# Fitting an antibody to the helices and loops of YbcN

The DNA base-flipping protein YbcN, from Gammaproteobacteria, posed a problem of mixed chemistry. At this site, greasy and aromatic side chains lay among charged groups and exposed backbone. An antibody covering such a surface gains from burying hydrocarbon, but pays for any polar group stripped of water and left without a partner.

Target sequence: FRMVLKPWREKRSLSQNALSHMWYSEISEYLISRGKTFATPAWVKDALKHTYLGYETKDLVDVVTGDITTIQSLRHTSDLDTGEMYVFLCKVEAWAMNIGCHLTIPQSSEFQQLRDKQEA

Starting antibody variable domains: VH: QVQLVQSGAEVKKPGSSVKVSCKASGYTENQDPFSWVRQAPGQGLEYLGIIISFLGLANYNEKFKGRVTITADKSTSTAYMELSSLRSEDTAVYYCARPGGKGGEGQIPFGVWGQGTMVTVSS VL: DVVMTQSPLSLPVTLGQPASISCRSSQSLLYKNGPSPLYWFQQRPGQSPRRLIYKVSKRDSGVPDRFSGSGSGTDFTLKISRVEAEDVGVYYCMQHLHYPPTFGQGTKLEIK

Structure prediction before any mutation:
Amino acid sequence: FRMVLKPWREKRSLSQNALSHMWYSEISEYLISRGKTFATPAWVKDALKHTYLGYETKDLVDVVTGDITTIQSLRHTSDLDTGEMYVFLCKVEAWAMNIGCHLTIPQSSEFQQLRDKQEA
Amino acid sequence: QVQLVQSGAEVKKPGSSVKVSCKASGYTENQDPFSWVRQAPGQGLEYLGIIISFLGLANYNEKFKGRVTITADKSTSTAYMELSSLRSEDTAVYYCARPGGKGGEGQIPFGVWGQGTMVTVSS
Amino acid sequence: DVVMTQSPLSLPVTLGQPASISCRSSQSLLYKNGPSPLYWFQQRPGQSPRRLIYKVSKRDSGVPDRFSGSGSGTDFTLKISRVEAEDVGVYYCMQHLHYPPTFGQGTKLEIK
């Protein structure tokens, strides 16, 4: 006679990355409603990464000569650890608030859970 | 620490325009927005608008839409507020402000203020 | 626009005594993501405004703990538990939930 214990699974939380994409859409809708029709979610994403995430250097190697050219490339959010992503999202939320855009933060989201731990 | 240094006092005639500058100095996130607020002598604070500096986009108080233009030069970390068709009631100290201070990891609005620029509109 | 109404507009206070400033908004400032974006500023004579309180009750760095904020919905209060000479100035509430941000008329705090 044995009891099978199922793993306790919490309700799936919204990842910080998924939340960021929801926010780019919300910001896009807000800016478009204010007459900024060029502000697609993709445009918003790139603008905010440029602003708060910045660039990294990449070396390109000429396969014929071996010469190295150094360029600037916009950082990807997929390269951020959990803490770096949290800081980025805090900056995005604050920026949105400053212009009158009120972003949605689901209570079950990873971002909100991290914020709760920071404020505990 | 971030400081906001504004251009000097101006005396203007009715119907003209004024352009006030606000330069961020010290360590700063150059893409943070600049807000503009004014205060007529002996009066309260009145919000004019904000520039999203990396976008070159401004969002205005509708009361001033059409007369106020807010711009930024990212290379110099400087914002500008231009008010046209000046009237005597536009006589005020004009402040710029940026987010500042800590609220968790975000920047909180109106945390850093410039010293103000007196604009006097008289015949 | 959201109208922010402060009371009183003039507040003479004896040194060491408490002071209380009321701020009421014409629309609810209940915020879906946390505390209301309701702020308090101090403007000392001849100076630029200084933020004291953000999100109703949170003190900025360097603000003495004799300053406290409270309230919800449409009614908010700034309290100074023991007024000191350096507290002389004008105090403004501001809401940042509804665009544009709007300020109260100001409350001038003076020492009797």

Residues are numbered sequentially along each chain, rather than by an antibody convention. All structures and effects on binding were computed, not measured. Each mutant was built on and compared with the best design so far, called the reference.

## The heavy-chain loops and target Trp95 and Asn98

The mutant combining heavy-chain A58V and P109T with light-chain P37E was predicted to bind less tightly than the reference. In CDR-H3, threonine hydrogen-bonded to target Asn98 where proline had rested against it, and the CDR-L1 glutamate reached target Met97. The valine made no lasting contact, and neighbouring interactions with target Thr51 and Thr104 disappeared. The new contacts apparently did not cover the costs.

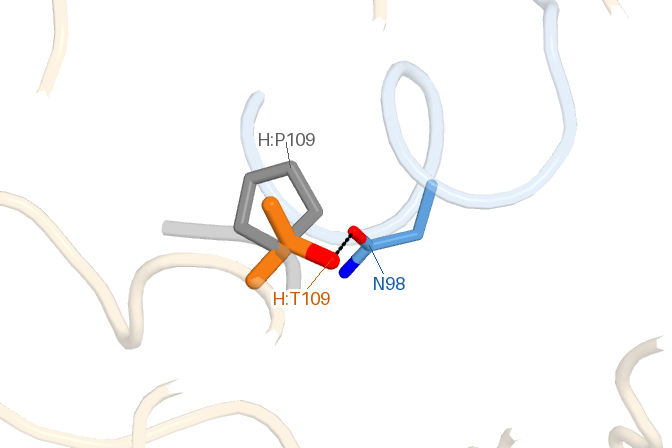
Heavy-chain P109T beside target Asn98, with the old side chain in gray, the new one in orange and the target in blue. These views use one predicted model apiece and draw its polar contacts as dashes; the text follows the consensus of the predictions, so the two can differ.

With heavy-chain I52L and light-chain P37G, the modelled interaction was undermined. Leucine kept isoleucine's contacts with target Trp95 and Ile99, but nearby heavy-chain Phe54 traded target Ala47 and Trp95 for His50. The glycine, like the proline before it, had no steady partner. Altered branching may have nudged CDR-H2, or glycine may have loosened CDR-L1.

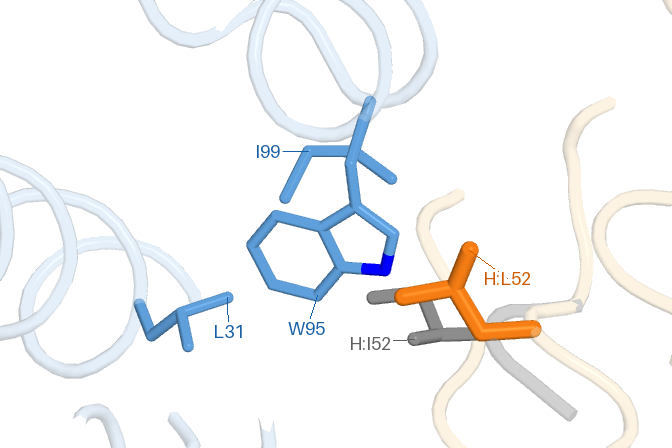
Heavy-chain I52L with target Leu31, Trp95 and Ile99.

Heavy-chain L55V and A58E rendered the antibody a weaker predicted binder. In CDR-H2, the leucine had lain against target Trp43 and Trp95, while the alanine had grazed target Lys36. The mutant could not be placed reliably on the target, so no new contacts could explain the result.

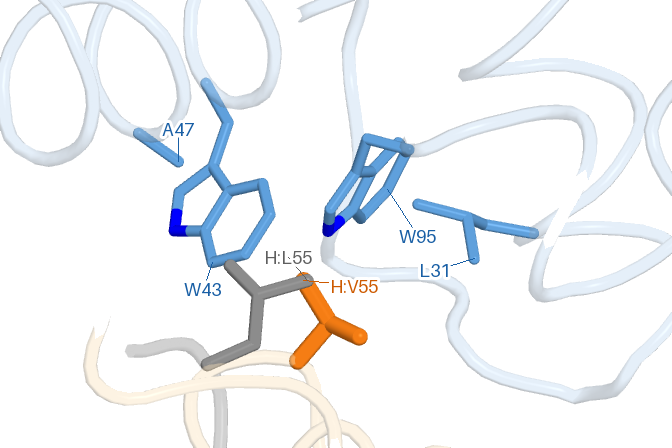
Heavy-chain L55V with target Leu31, Trp43, Ala47 and Trp95.

Heavy-chain L57I and Q107T left predicted affinity about as it was. Isoleucine touched target Leu31 and Trp43 instead of Lys36 and Phe38. The CDR-H3 threonine settled against target Ala94, which glutamine had only brushed, while heavy-chain Phe54 lost target Ala47. This looked like an even trade, and the starting design remained the reference.

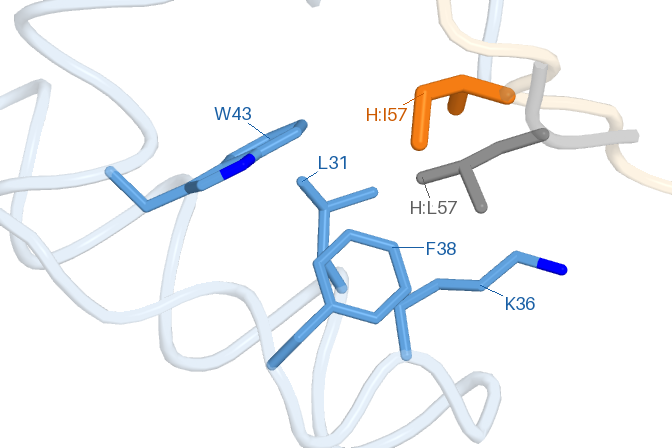
Heavy-chain L57I with target Leu31, Lys36, Phe38 and Trp43.

## CDR-L1 and the target loop from His102 to Ile105

For heavy-chain E29D and D32F with light-chain N33S, the computed verdict was beneficial. Serine gave up asparagine's hydrogen bond to the target Leu103 backbone, kept the one to Ile105 and nestled against Thr104. Light-chain Tyr31 took over the Leu103 bond, suggesting that the smaller neighbour let CDR-L1 settle differently.

In CDR-H1, aspartate lost glutamate's salt bridge to target Lys91, and phenylalanine only skimmed target Ala94. No change could be credited alone, and all three were carried forward.

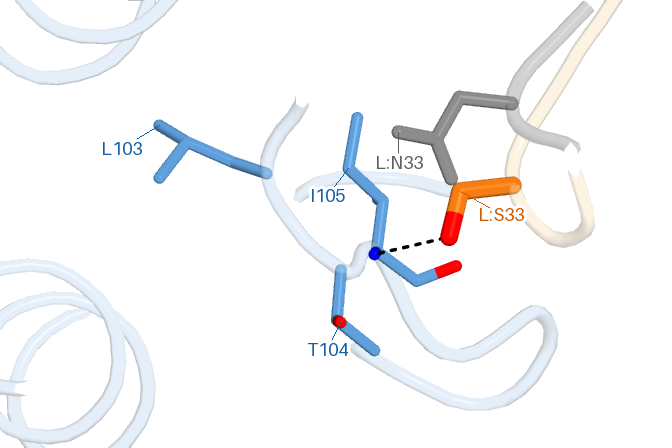
Light-chain N33S with target Leu103, Thr104 and Ile105.

The binding outlook for heavy-chain G104I and Q107Y with light-chain S33N was predicted to be negative. The isoleucine found no partner, while the tyrosine kept a backbone bond to target Asn98 and reached Lys91. Restored asparagine reclaimed the target Leu103 backbone from light-chain Tyr31 but lacked serine's bond to target Ile105, possibly undoing the earlier fit.

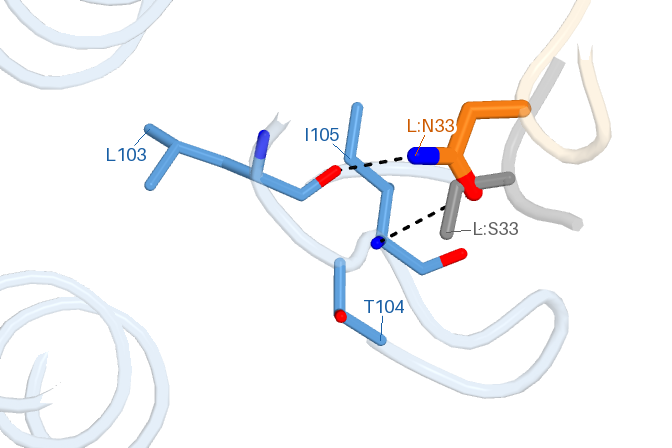
Light-chain S33N with target Leu103, Thr104 and Ile105.

## Around target Arg34, Lys36 and the neighbouring helices

Taken together, heavy-chain L55I and N59E with light-chain L97R were expected to loosen binding. Isoleucine stayed on target Trp43, and glutamate added a salt bridge to target Arg34. In CDR-L3, however, arginine largely lost leucine's contact with target His102. An exposed salt bridge competes with water and may have been worth less than that packing.

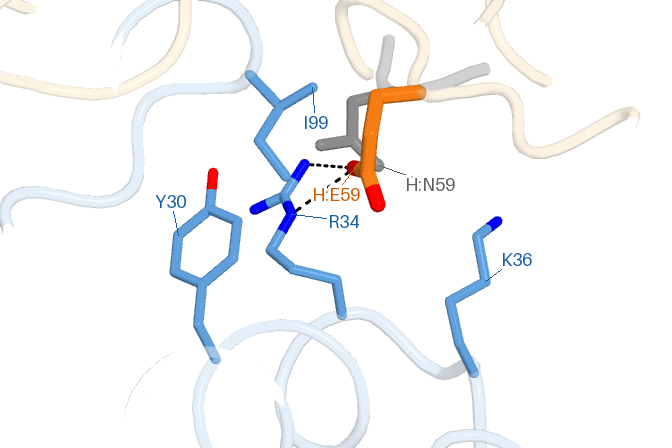
Heavy-chain N59E with target Tyr30, Arg34, Lys36 and Ile99.

Heavy-chain L55F and Q107L with light-chain K32N weakened the modelled interaction. Phenylalanine added contact with target Ala47, and leucine with Cys90 and Ala94. Meanwhile, the asparagine lost lysine's hold on target Thr104, and other CDR-H2 residues slipped off target Ala47, Phe38 and Arg34. The added ring may have displaced its neighbours.

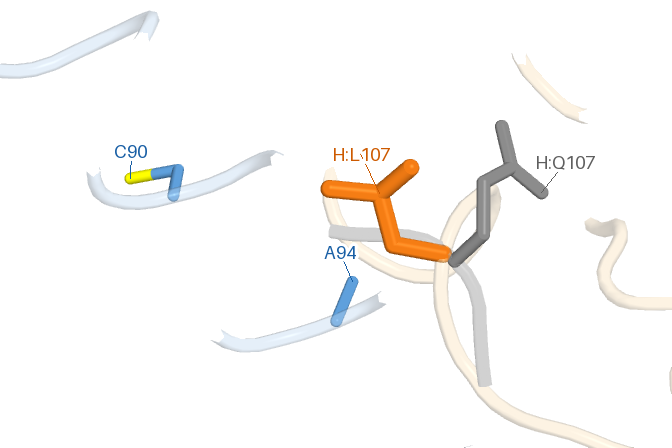
Heavy-chain Q107L with target Cys90 and Ala94.

Heavy-chain F54L and L57D made the antibody a stronger predicted binder. Leucine retained phenylalanine's contact with target Trp95 and touched Thr51 instead of Ala47. Aspartate gave up target Phe38 but formed a salt bridge with Lys36, plausibly answering a charge that the old leucine could not. Both changes entered the reference.

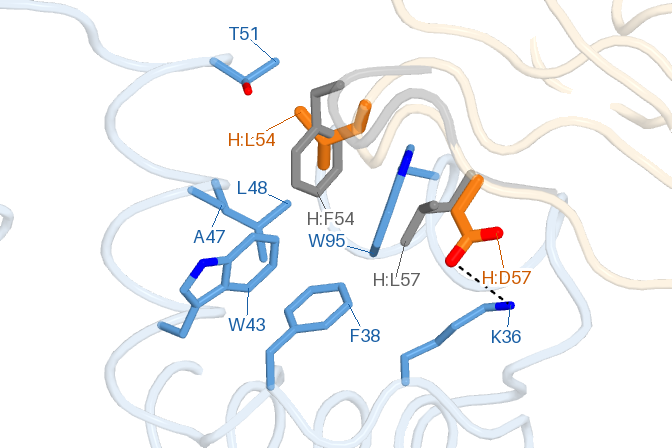
Heavy-chain F54L and L57D with target residues including Lys36, Phe38, Ala47, Thr51 and Trp95.

## The aromatic patches at target Trp95 and His102

Heavy-chain L54A and I108V with light-chain S33T were computed to be strongly detrimental. Alanine still touched target Trp95 but no longer reached Thr51, and the CDR-H3 valine almost lost target Met97. Threonine preserved serine's packing without its hydrogen bond to the target Ile105 backbone. Shorter hydrophobic side chains and a missing bond could all have contributed.

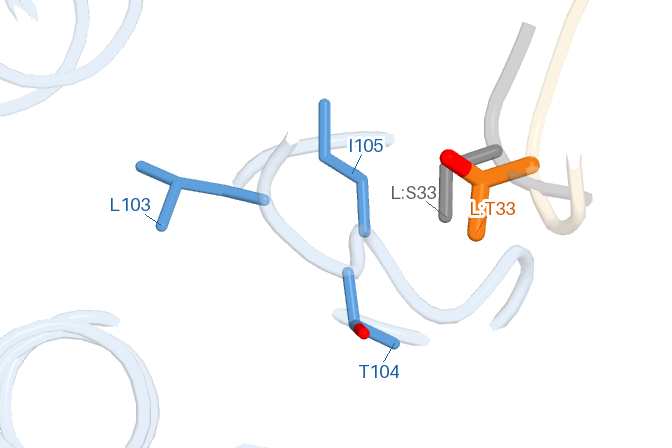
Light-chain S33T with target Leu103, Thr104 and Ile105.

The predicted outlook for heavy-chain L54Q and L55I with light-chain Y31D was unfavorable. Glutamine kept leucine's contacts and hydrogen-bonded to target Trp95, while isoleucine extended to target Lys36 and Trp95. The aspartate, however, scarcely reached target His102, where tyrosine had covered His102 and Leu103 and bonded to the backbone. That loss probably outweighed the gains.

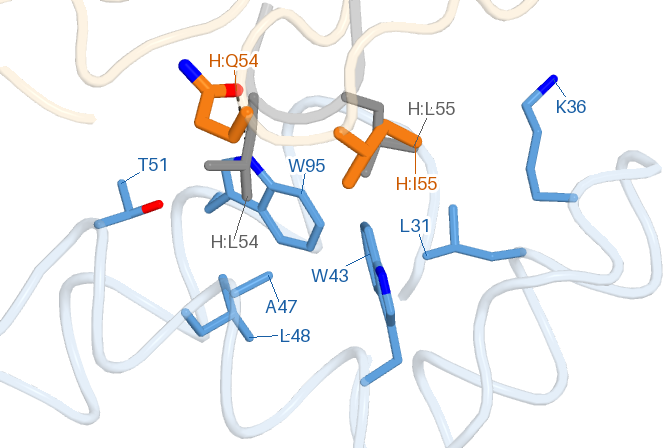
Heavy-chain L54Q and L55I with target residues including Leu31, Lys36, Trp43, Thr51 and Trp95.

The heavy-chain L55W and A58W mutant was predicted to bind far less tightly. Both tryptophans found surfaces to cover, the first on target Leu31, Trp43 and Trp95, the second on Leu31, Lys36 and Ile99. But target Lys36 lost its hydrogen bond to the backbone at heavy-chain position 58 and its salt bridge to heavy-chain Asp57. Bulk seemed to have crowded out well-matched polar contacts.

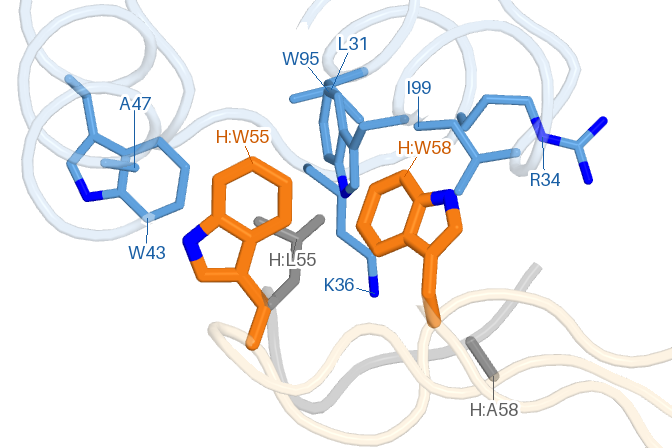
Heavy-chain L55W and A58W with target residues including Leu31, Lys36, Trp43, Trp95 and Ile99.

With heavy-chain I108L and light-chain Y31S and H96N, the modelled interaction was badly undermined. Leucine preserved contact with target Met97. Serine kept none of tyrosine's interactions, and the CDR-L3 asparagine retained a backbone bond to target His102 but lost histidine's packing against Asn98. Removing the light-chain rings was the likeliest cost.

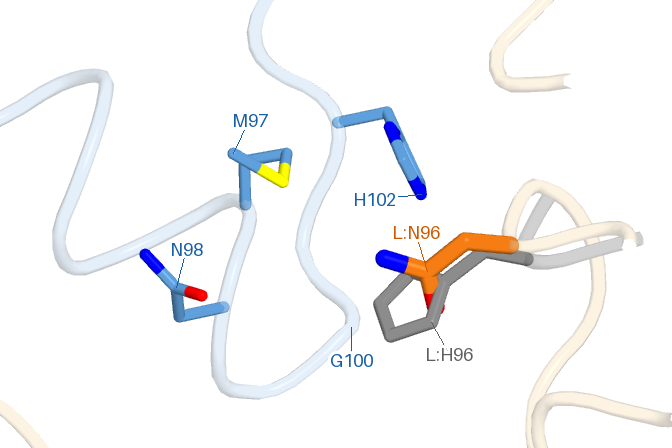
Light-chain H96N with target Met97, Asn98, Gly100 and His102.

## The target helix from Val87 to Ile99 and its flanks

Heavy-chain P33H and E105P with light-chain Y99E rendered predicted binding stronger. In CDR-H1, histidine kept proline's contacts with target Asn98 and Ile99, and added packing and hydrogen bonds to Trp95, including its backbone. A polar ring can serve both purposes, which may have suited this spot.

The CDR-H3 proline lay against target Val87, Cys90 and Lys91, where glutamate had held no steady contact. The light-chain glutamate only grazed target Arg34, on which tyrosine had rested. All three changes were kept, with their separate contributions unresolved.

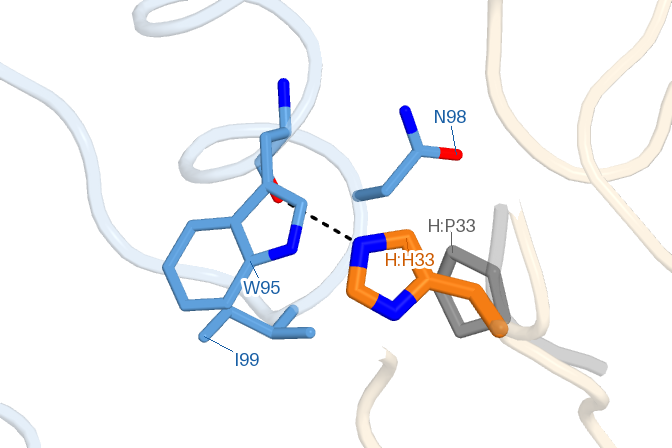
Heavy-chain P33H with target Trp95, Asn98 and Ile99.

Heavy-chain D57L and Q107N with light-chain S33N sharply weakened predicted affinity. Leucine regained target Phe38 but forfeited the Lys36 salt bridge, while the heavy-chain asparagine preserved the backbone bond to target Asn98. The light-chain asparagine exchanged packing on target Thr104 for a bond to the Leu103 backbone. Two of these changes reversed earlier accepted ones, which suggested that at least one of those had mattered.

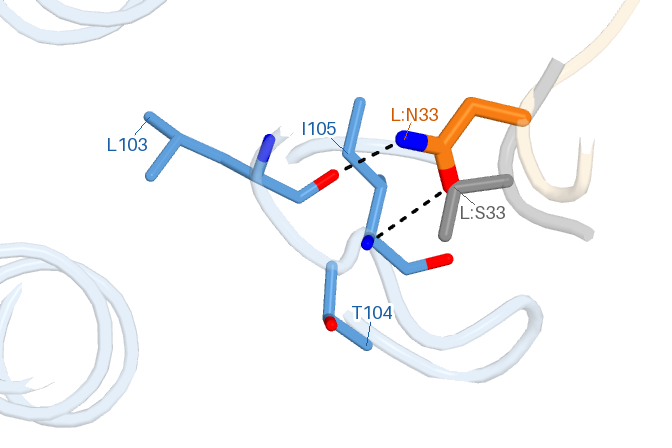
Light-chain S33N with target Leu103, Thr104 and Ile105.

## The whole interface

The best design carried heavy-chain E29D, D32F, P33H, F54L, L57D and E105P, plus light-chain N33S and Y99E. It was predicted to bind far better than the start, with a confidently modelled interface.

Final sequence: VH: QVQLVQSGAEVKKPGSSVKVSCKASGYTDNQFHFSWVRQAPGQGLEYLGIIISLLGDANYNEKFKGRVTITADKSTSTAYMELSSLRSEDTAVYYCARPGGKGGPGQIPFGVWGQGTMVTVSS VL: DVVMTQSPLSLPVTLGQPASISCRSSQSLLYKSGPSPLYWFQQRPGQSPRRLIYKVSKRDSGVPDRFSGSGSGTDFTLKISRVEAEDVGVYYCMQHLHEPPTFGQGTKLEIK

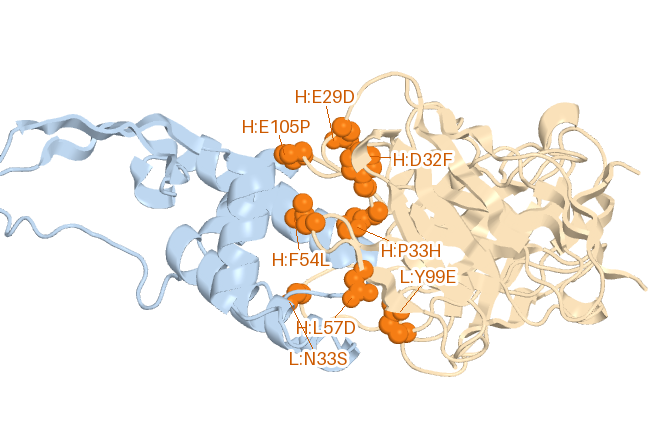
The final complex, with the target in pale blue, the antibody in pale orange and side chains that differ from the start as orange spheres.

Because changes came in groups, preferences at single positions remained inferences. On the heavy chain, the predictions favored medium-sized hydrophobic residues, Ile52, Leu54 and Leu55, around target Trp95, with His33 supplying hydrogen bonds. They also favored compact heavy-chain Pro105 against the helix, and acidic Asp57 beside small Ala58 facing target Lys36. On the light chain, they favored aromatic Tyr31 and small, polar Ser33 along the target loop's backbone, with His96 and Leu97 at target His102.

The changes to avoid, by these predictions, were crowding CDR-H2 with tryptophans, trimming heavy-chain Leu54 to alanine, removing the light-chain Tyr31 ring and enlarging light-chain Ser33. Added contacts often failed to pay when established ones were lost with them.